User: A glutamate on one helix of my target, an ArsR family transcriptional regulator from Actinomycetes, meets two aromatic residues of a nanobody.

Target: MTQHTATRDTAPGAPGPEASGAARCPADGTVPGQDGQDGQEVAELSPAVHAFLKALASPARQRVMLLFARGAELTVGQVAEATGLAQPRASEQLAELRRGGILTSRKDGKTVLHRADKRASAAALAELQAYLQHCC

Starting nanobody: EVQLVESGGGLVQPGGSLTLSCAASGSTSGLNLMAWYRQAPGKKRELVAGIFRGGAAHYMDSVKGRFTISRDNAKNSVYLQMNSLRAEDTAVYYCAALSFDSSGYGTFYWGQGTLVTVSS

Predicted structure:
Amino acid sequence: MTQHTATRDTAPGAPGPEASGAARCPADGTVPGQDGQDGQEVAELSPAVHAFLKALASPARQRVMLLFARGAELTVGQVAEATGLAQPRASEQLAELRRGGILTSRKDGKTVLHRADKRASAAALAELQAYLQHCC
Amino acid sequence: EVQLVESGGGLVQPGGSLTLSCAASGSTSGLNLMAWYRQAPGKKRELVAGIFRGGAAHYMDSVKGRFTISRDNAKNSVYLQMNSLRAEDTAVYYCAALSFDSSGYGTFYWGQGTLVTVSS
């Protein structure tokens, strides 16, 4: 029986012991103890997950995402051609998808190629799933 | 390499209907988007409709509700049903496909085109 019933009794409200410690969903927005101290963890989605959800929330961007199946790499011009968007509009949609971690880009000479960012997407999805698991 | 062969163009009166067909052959396992474009004399080629392997379709605004794109993945074929045709629909219609190679690089392939004339 290991004890670290420690000397400092000042750790209420901090969810440390769970291995995750990531996100915590307060029921109904109530914070434990009206005084919910600044150290109290409040469940919130990270900026990365917020950007991910924002990028997904557009049907137009969802259609753009379909172009990137199976490791496809496309330029802005190819996306504009495939979708019928004007090139500035296609560029804006691709930028939002990059900010959301759904796409990444690389230079190939003077050309910029976009592709799905599976690692960043998986990380955002895993974080969202962990958040929901703790709240619900 | 992907080869695309269109058919079904012709002369039709305003208000009439036509069905365009396009068959893809060659290295078709990488096909993603299949689409129809059109080019009227003196104008730029424009996307008319596209359809992804999973069946999601998109259309230019001026043809929504009149044209329907469909695809048969077993035959590697794409179809454009054109209803309520108007003189402004007169153009050469091109089948196109976006395919990716084993490295993931996207390439557009184009057919030779089929003429659609809408005239009284």

How should I read the comparisons?

Reply: All structures and binding effects here are computed, and none is measured. Each replacement is made in the nanobody and judged against the best design so far. Numbering runs sequentially along each chain, without an antibody scheme.

User: Leu33 in CDR1 rests against target Ala82. Any binding penalty from p.Leu33Ile?

Reply: Yes, a predicted penalty. The design has no reliable pose, so contacts cannot explain it.

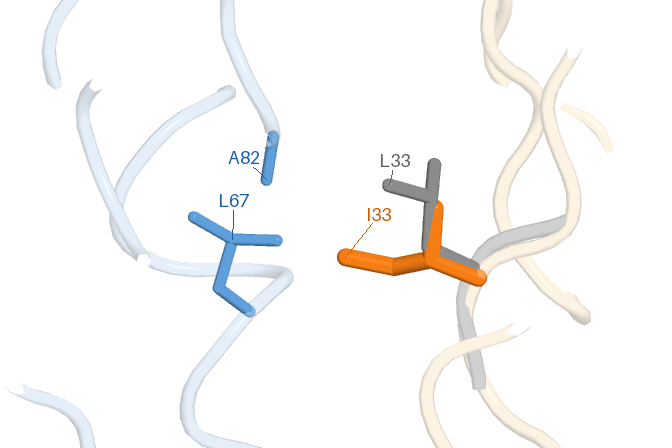
The p.Leu33Ile variant overlaid on the earlier pose, with the old side chain gray, the new one orange, and target Leu67 and Ala82 blue. These views use one predicted model apiece and draw its polar contacts as dashes; the text counts only contacts that most of the models share.

User: The backbone of Gly106 in CDR3 hydrogen-bonds to target Gln78. How does predicted affinity change with p.Gly106His?

Reply: Predicted affinity falls. The binding geometry is uncertain, though a ring may be hard to fit where there was no side chain.

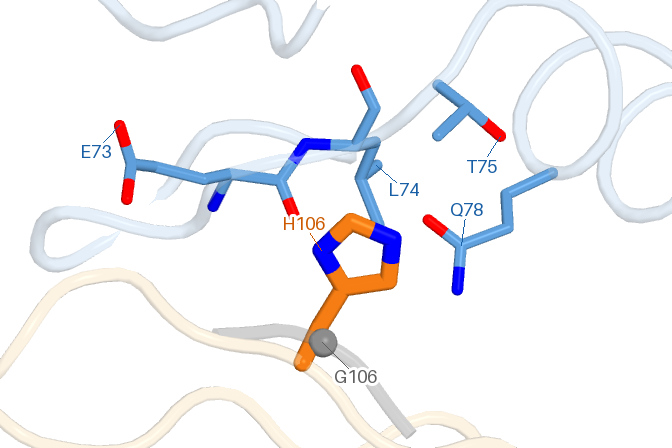
The p.Gly106His variant overlaid on the earlier pose, near target Glu73, Leu74, Thr75 and Gln78.

User: Phe100 in CDR3 contacts target Ala72. Where does p.Phe100Tyr land relative to the best design so far?

Reply: Far above it in the predictions, and it is carried forward. Tyrosine keeps that contact and hydrogen-bonds to the backbone of target Leu67. The added hydroxyl probably anchors a ring that already fits.

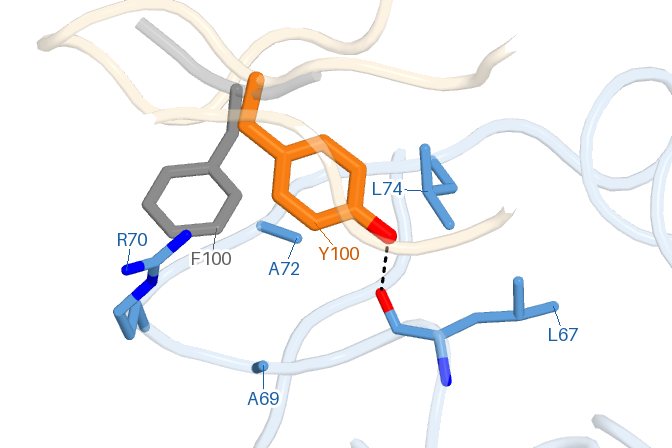
Close-up of p.Phe100Tyr with target Leu67 and Ala72.

User: Tyr105 in CDR3 hydrogen-bonds to target Arg106 and Asp108 and lies against target Leu113. Any penalty from p.Tyr105Arg?

Reply: None; it's a predicted bonus, and it is kept. Arginine still touches target Leu113 and forms a salt bridge with target Asp108, the likely source of the gain. Elsewhere, nanobody Arg53 comes near the like-charged target Arg70.

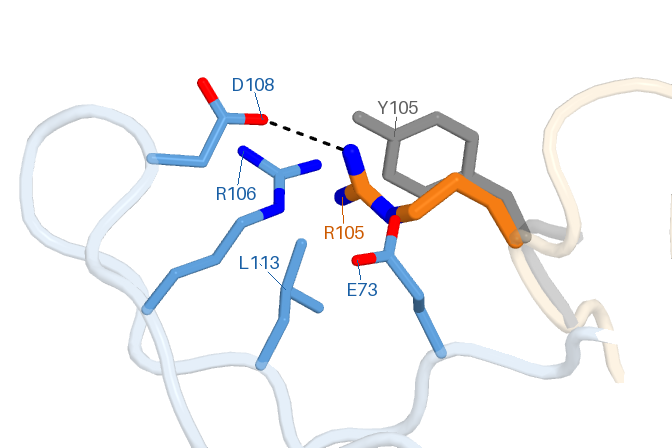
Close-up of p.Tyr105Arg with target Arg106, Asp108 and Leu113.

User: Asn32 in CDR1 hydrogen-bonds to the backbone of target Leu66. Describe the effect of p.Asn32Asp.

Reply: Predicted affinity falls sharply. Aspartate finds no lasting contact, although nanobody Arg45 gains a salt bridge with target Glu81. The target backbone probably needs a hydrogen-bond donor, which aspartate's side chain lacks.

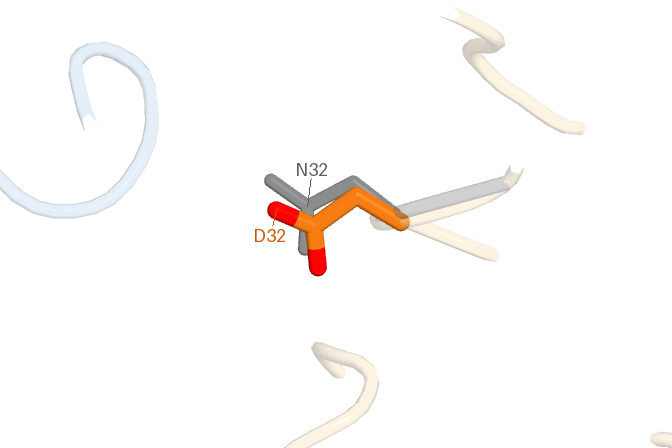
Close-up of p.Asn32Asp, with the earlier nanobody overlaid on the new pose.

User: Ser29 in CDR1 hydrogen-bonds through its backbone to target Arg70. Where does p.Ser29Asp land?

Reply: On par in predicted binding, so serine stays. The same bond persists, presumably because it doesn't depend on the side chain.

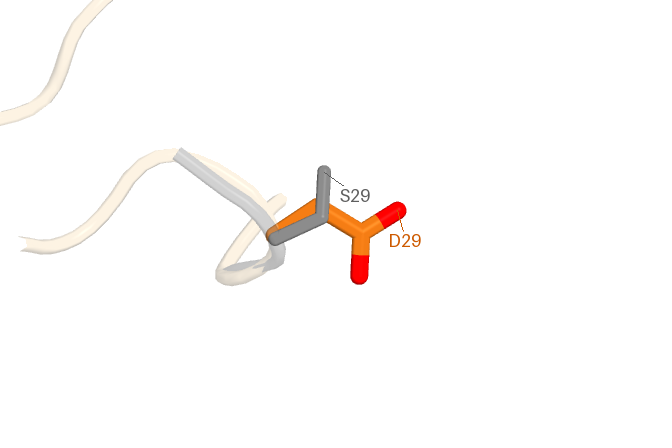
Close-up of p.Ser29Asp.

User: Tyr100 bonds to the backbone of target Leu67 and touches target Ala72. Does p.Tyr100Arg carry a penalty?

Reply: Yes, a large predicted one. Arginine instead lies against target Arg70 and bonds to its backbone. Nanobody Arg45 and Gly106 gain contacts with target Glu81 and Glu73, respectively, while nanobody Leu47 leaves target Gly84. These shifts apparently cannot make up for the anchored ring.

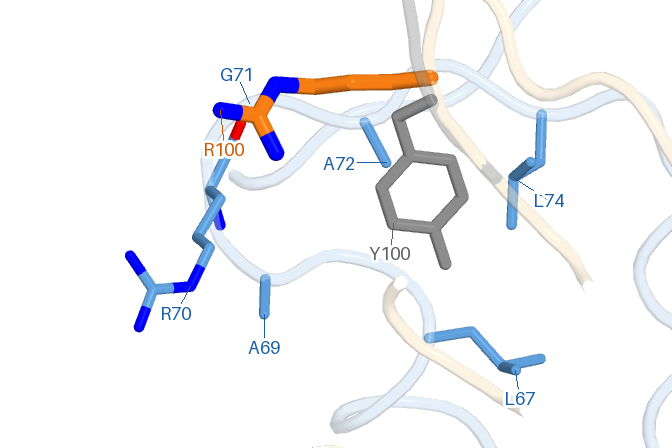
Close-up of p.Tyr100Arg with target Leu67, Arg70 and Ala72.

User: Phe108 in CDR3 covers target Gln78, Glu81 and Ala82. What happens with p.Phe108Tyr?

Reply: Predicted affinity falls. Tyrosine keeps the latter two contacts and hydrogen-bonds to the backbone of target Ala82, but loses target Gln78. Accommodating the hydroxyl may shift the ring along the helix.

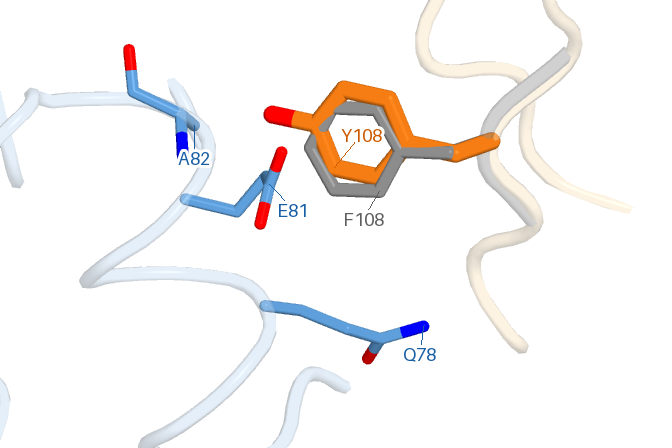
Close-up of p.Phe108Tyr with target Gln78, Glu81 and Ala82.

User: Leu98 in CDR3 sits against target Leu74. How does p.Leu98Ile compare with the best design so far?

Reply: It is predicted to land far below. Isoleucine only grazes that leucine, and its branching near the backbone may fit poorly here.

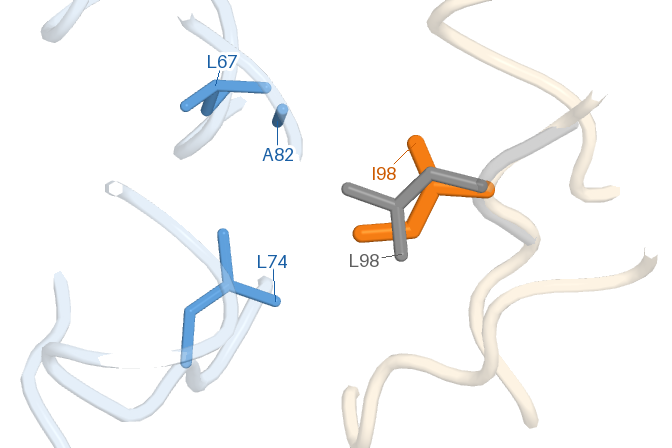
Close-up of p.Leu98Ile with target Leu67, Leu74 and Ala82.

User: Back to Phe108, spanning target Gln78, Glu81 and Ala82. Any penalty from p.Phe108Leu?

Reply: Yes, a heavy one is predicted. Leucine reaches only target Glu81, suggesting that hydrophobicity without the ring's breadth is insufficient.

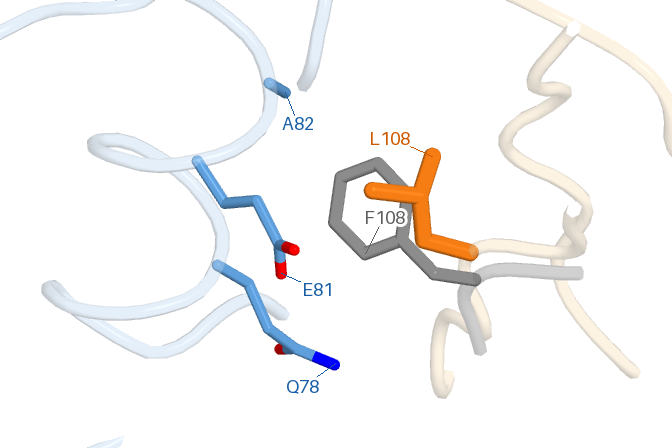
Close-up of p.Phe108Leu with target Gln78, Glu81 and Ala82.

User: His58 in CDR2 leans on target Arg63. Describe the effect of p.His58Phe.

Reply: Predicted affinity drops. Phenylalanine touches the same arginine, so the contacts leave the loss unexplained.

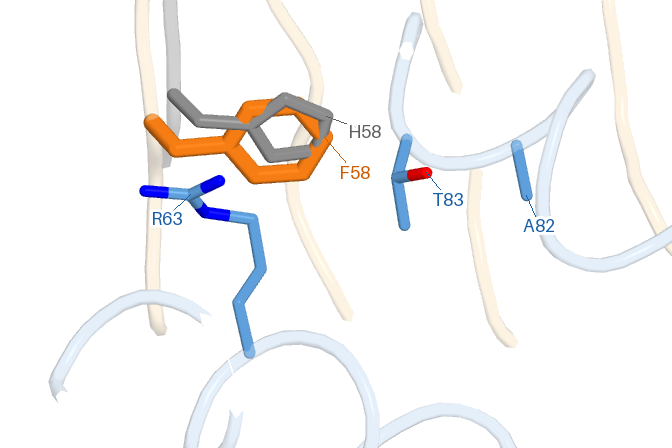
Close-up of p.His58Phe with target Arg63, Ala82 and Thr83.

User: Gly104 in CDR3 pairs backbone to backbone with target Glu73. Where does p.Gly104Lys land?

Reply: About level in the predictions, so glycine stays. Lysine preserves the pairing, touches target Gly71 and bonds to the backbone of target Arg70. The cost of ordering a flexible side chain may cancel those gains.

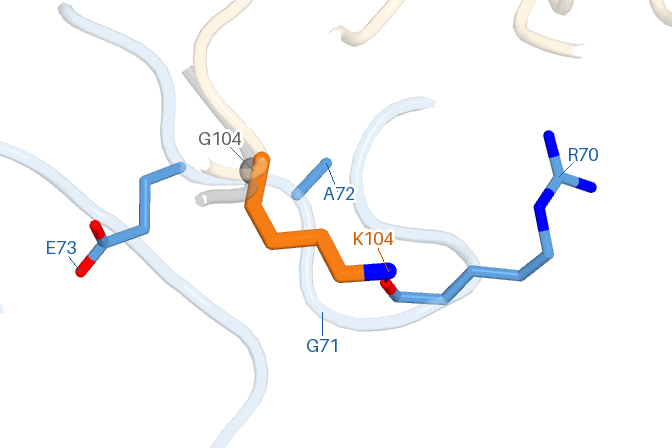
Close-up of p.Gly104Lys with target Arg70, Gly71 and Glu73.

User: With Phe108 still lying across target Gln78, Glu81 and Ala82, is there a penalty from p.Phe108Asn?

Reply: Yes, a large computed penalty. Asparagine hydrogen-bonds to target Glu81 but gives up the packing, and nanobody Leu98 loses target Leu74. Like leucine, it seems too small to cover this surface.

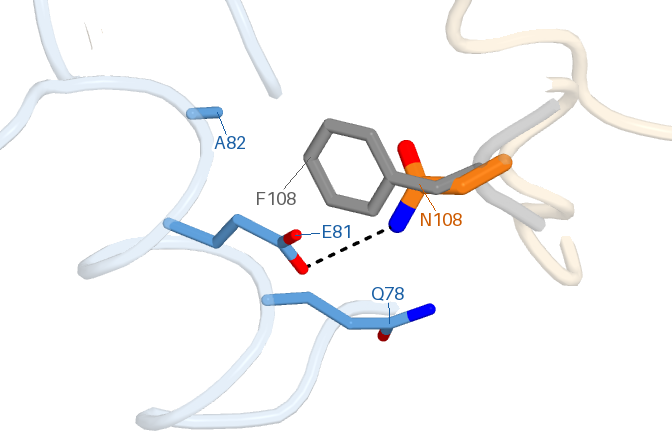
Close-up of p.Phe108Asn with target Gln78, Glu81 and Ala82.

User: Gly106 has its backbone bond to target Gln78. What does p.Gly106Ile do?

Reply: Predicted affinity falls steeply. No dependable pose emerges, so crowding by the branched side chain is only a guess.

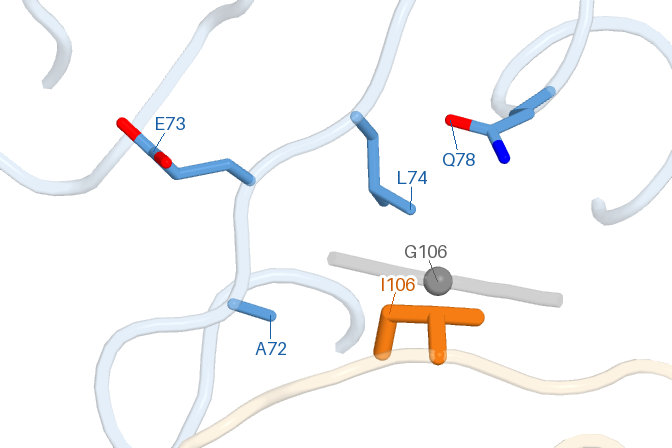
The p.Gly106Ile variant overlaid on the earlier pose, near target Ala72, Glu73, Leu74 and Gln78.

User: At that same glycine, bonded to target Gln78, where does p.Gly106Thr land?

Reply: Below the best design so far, by prediction. Threonine keeps that bond, adds others to target Gln78 and the Glu73 backbone, and touches target Ala72 and Leu74. Nanobody Arg45 and Tyr100 gain contacts with target Glu81 and Ala69, but nanobody Leu98 and Arg105 lose theirs with target Leu74 and Leu113. With histidine and isoleucine also faring worse, the loop probably needs glycine's small size or flexibility.

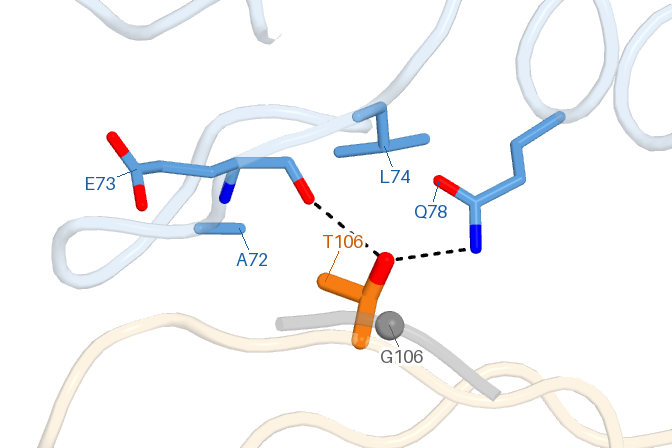
Close-up of p.Gly106Thr with target Ala72, Glu73, Leu74 and Gln78.

User: Leu31 in CDR1 just brushes target Arg70. Any penalty from p.Leu31Ile?

Reply: None; it's a predicted bonus, and it is kept. Isoleucine makes equally faint contact, and nanobody Leu98 loses its packing against target Leu74, so the contacts don't account for the gain.

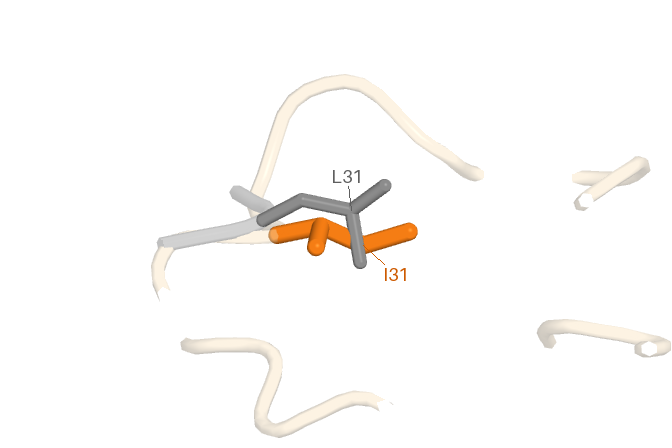
Close-up of p.Leu31Ile.

User: Which design is best overall?

Reply: The one combining p.Leu31Ile, p.Phe100Tyr and p.Tyr105Arg. It is predicted to bind far better than the start, with a confidently modelled interface.

Its sequence: EVQLVESGGGLVQPGGSLTLSCAASGSTSGINLMAWYRQAPGKKRELVAGIFRGGAAHYMDSVKGRFTISRDNAKNSVYLQMNSLRAEDTAVYYCAALSYDSSGRGTFYWGQGTLVTVSS

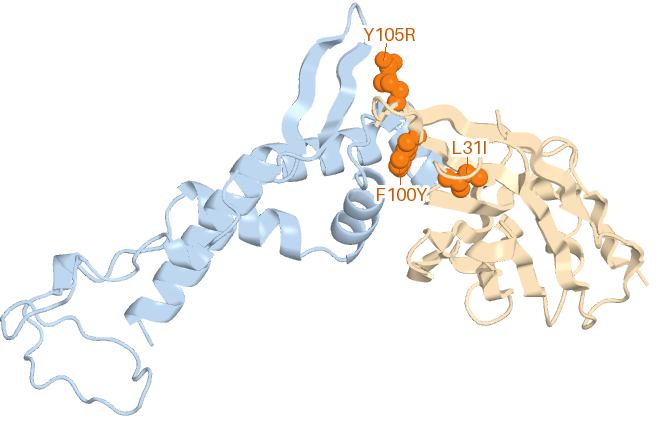
The whole final complex, with the target pale blue, the nanobody pale orange and side chains that differ from the start as orange spheres.

User: What does this target want from a binder?

Reply: In CDR3, the predictions favor tyrosine at 100, bonding to the target's Leu67 backbone, arginine at 105, pairing with target Asp108, and phenylalanine at 108, spread over the helix around target Glu81. They also favor glycine at 106 and, in CDR1, asparagine at 32 as a likely donor to the target's Leu66 backbone.

For less clear reasons, they prefer isoleucine at nanobody position 31, leucine over isoleucine at 33 and 98, and histidine over phenylalanine at 58. Positions 29 and 104, which bond through their backbones, tolerate the replacements tried.

The predictions argue against aspartate at 32, arginine at 100, added bulk at 106, and either removing the ring or adding a hydroxyl at 108. Overall, they favor new polar bonds that leave the residue's existing packing intact, rather than extra contacts alone.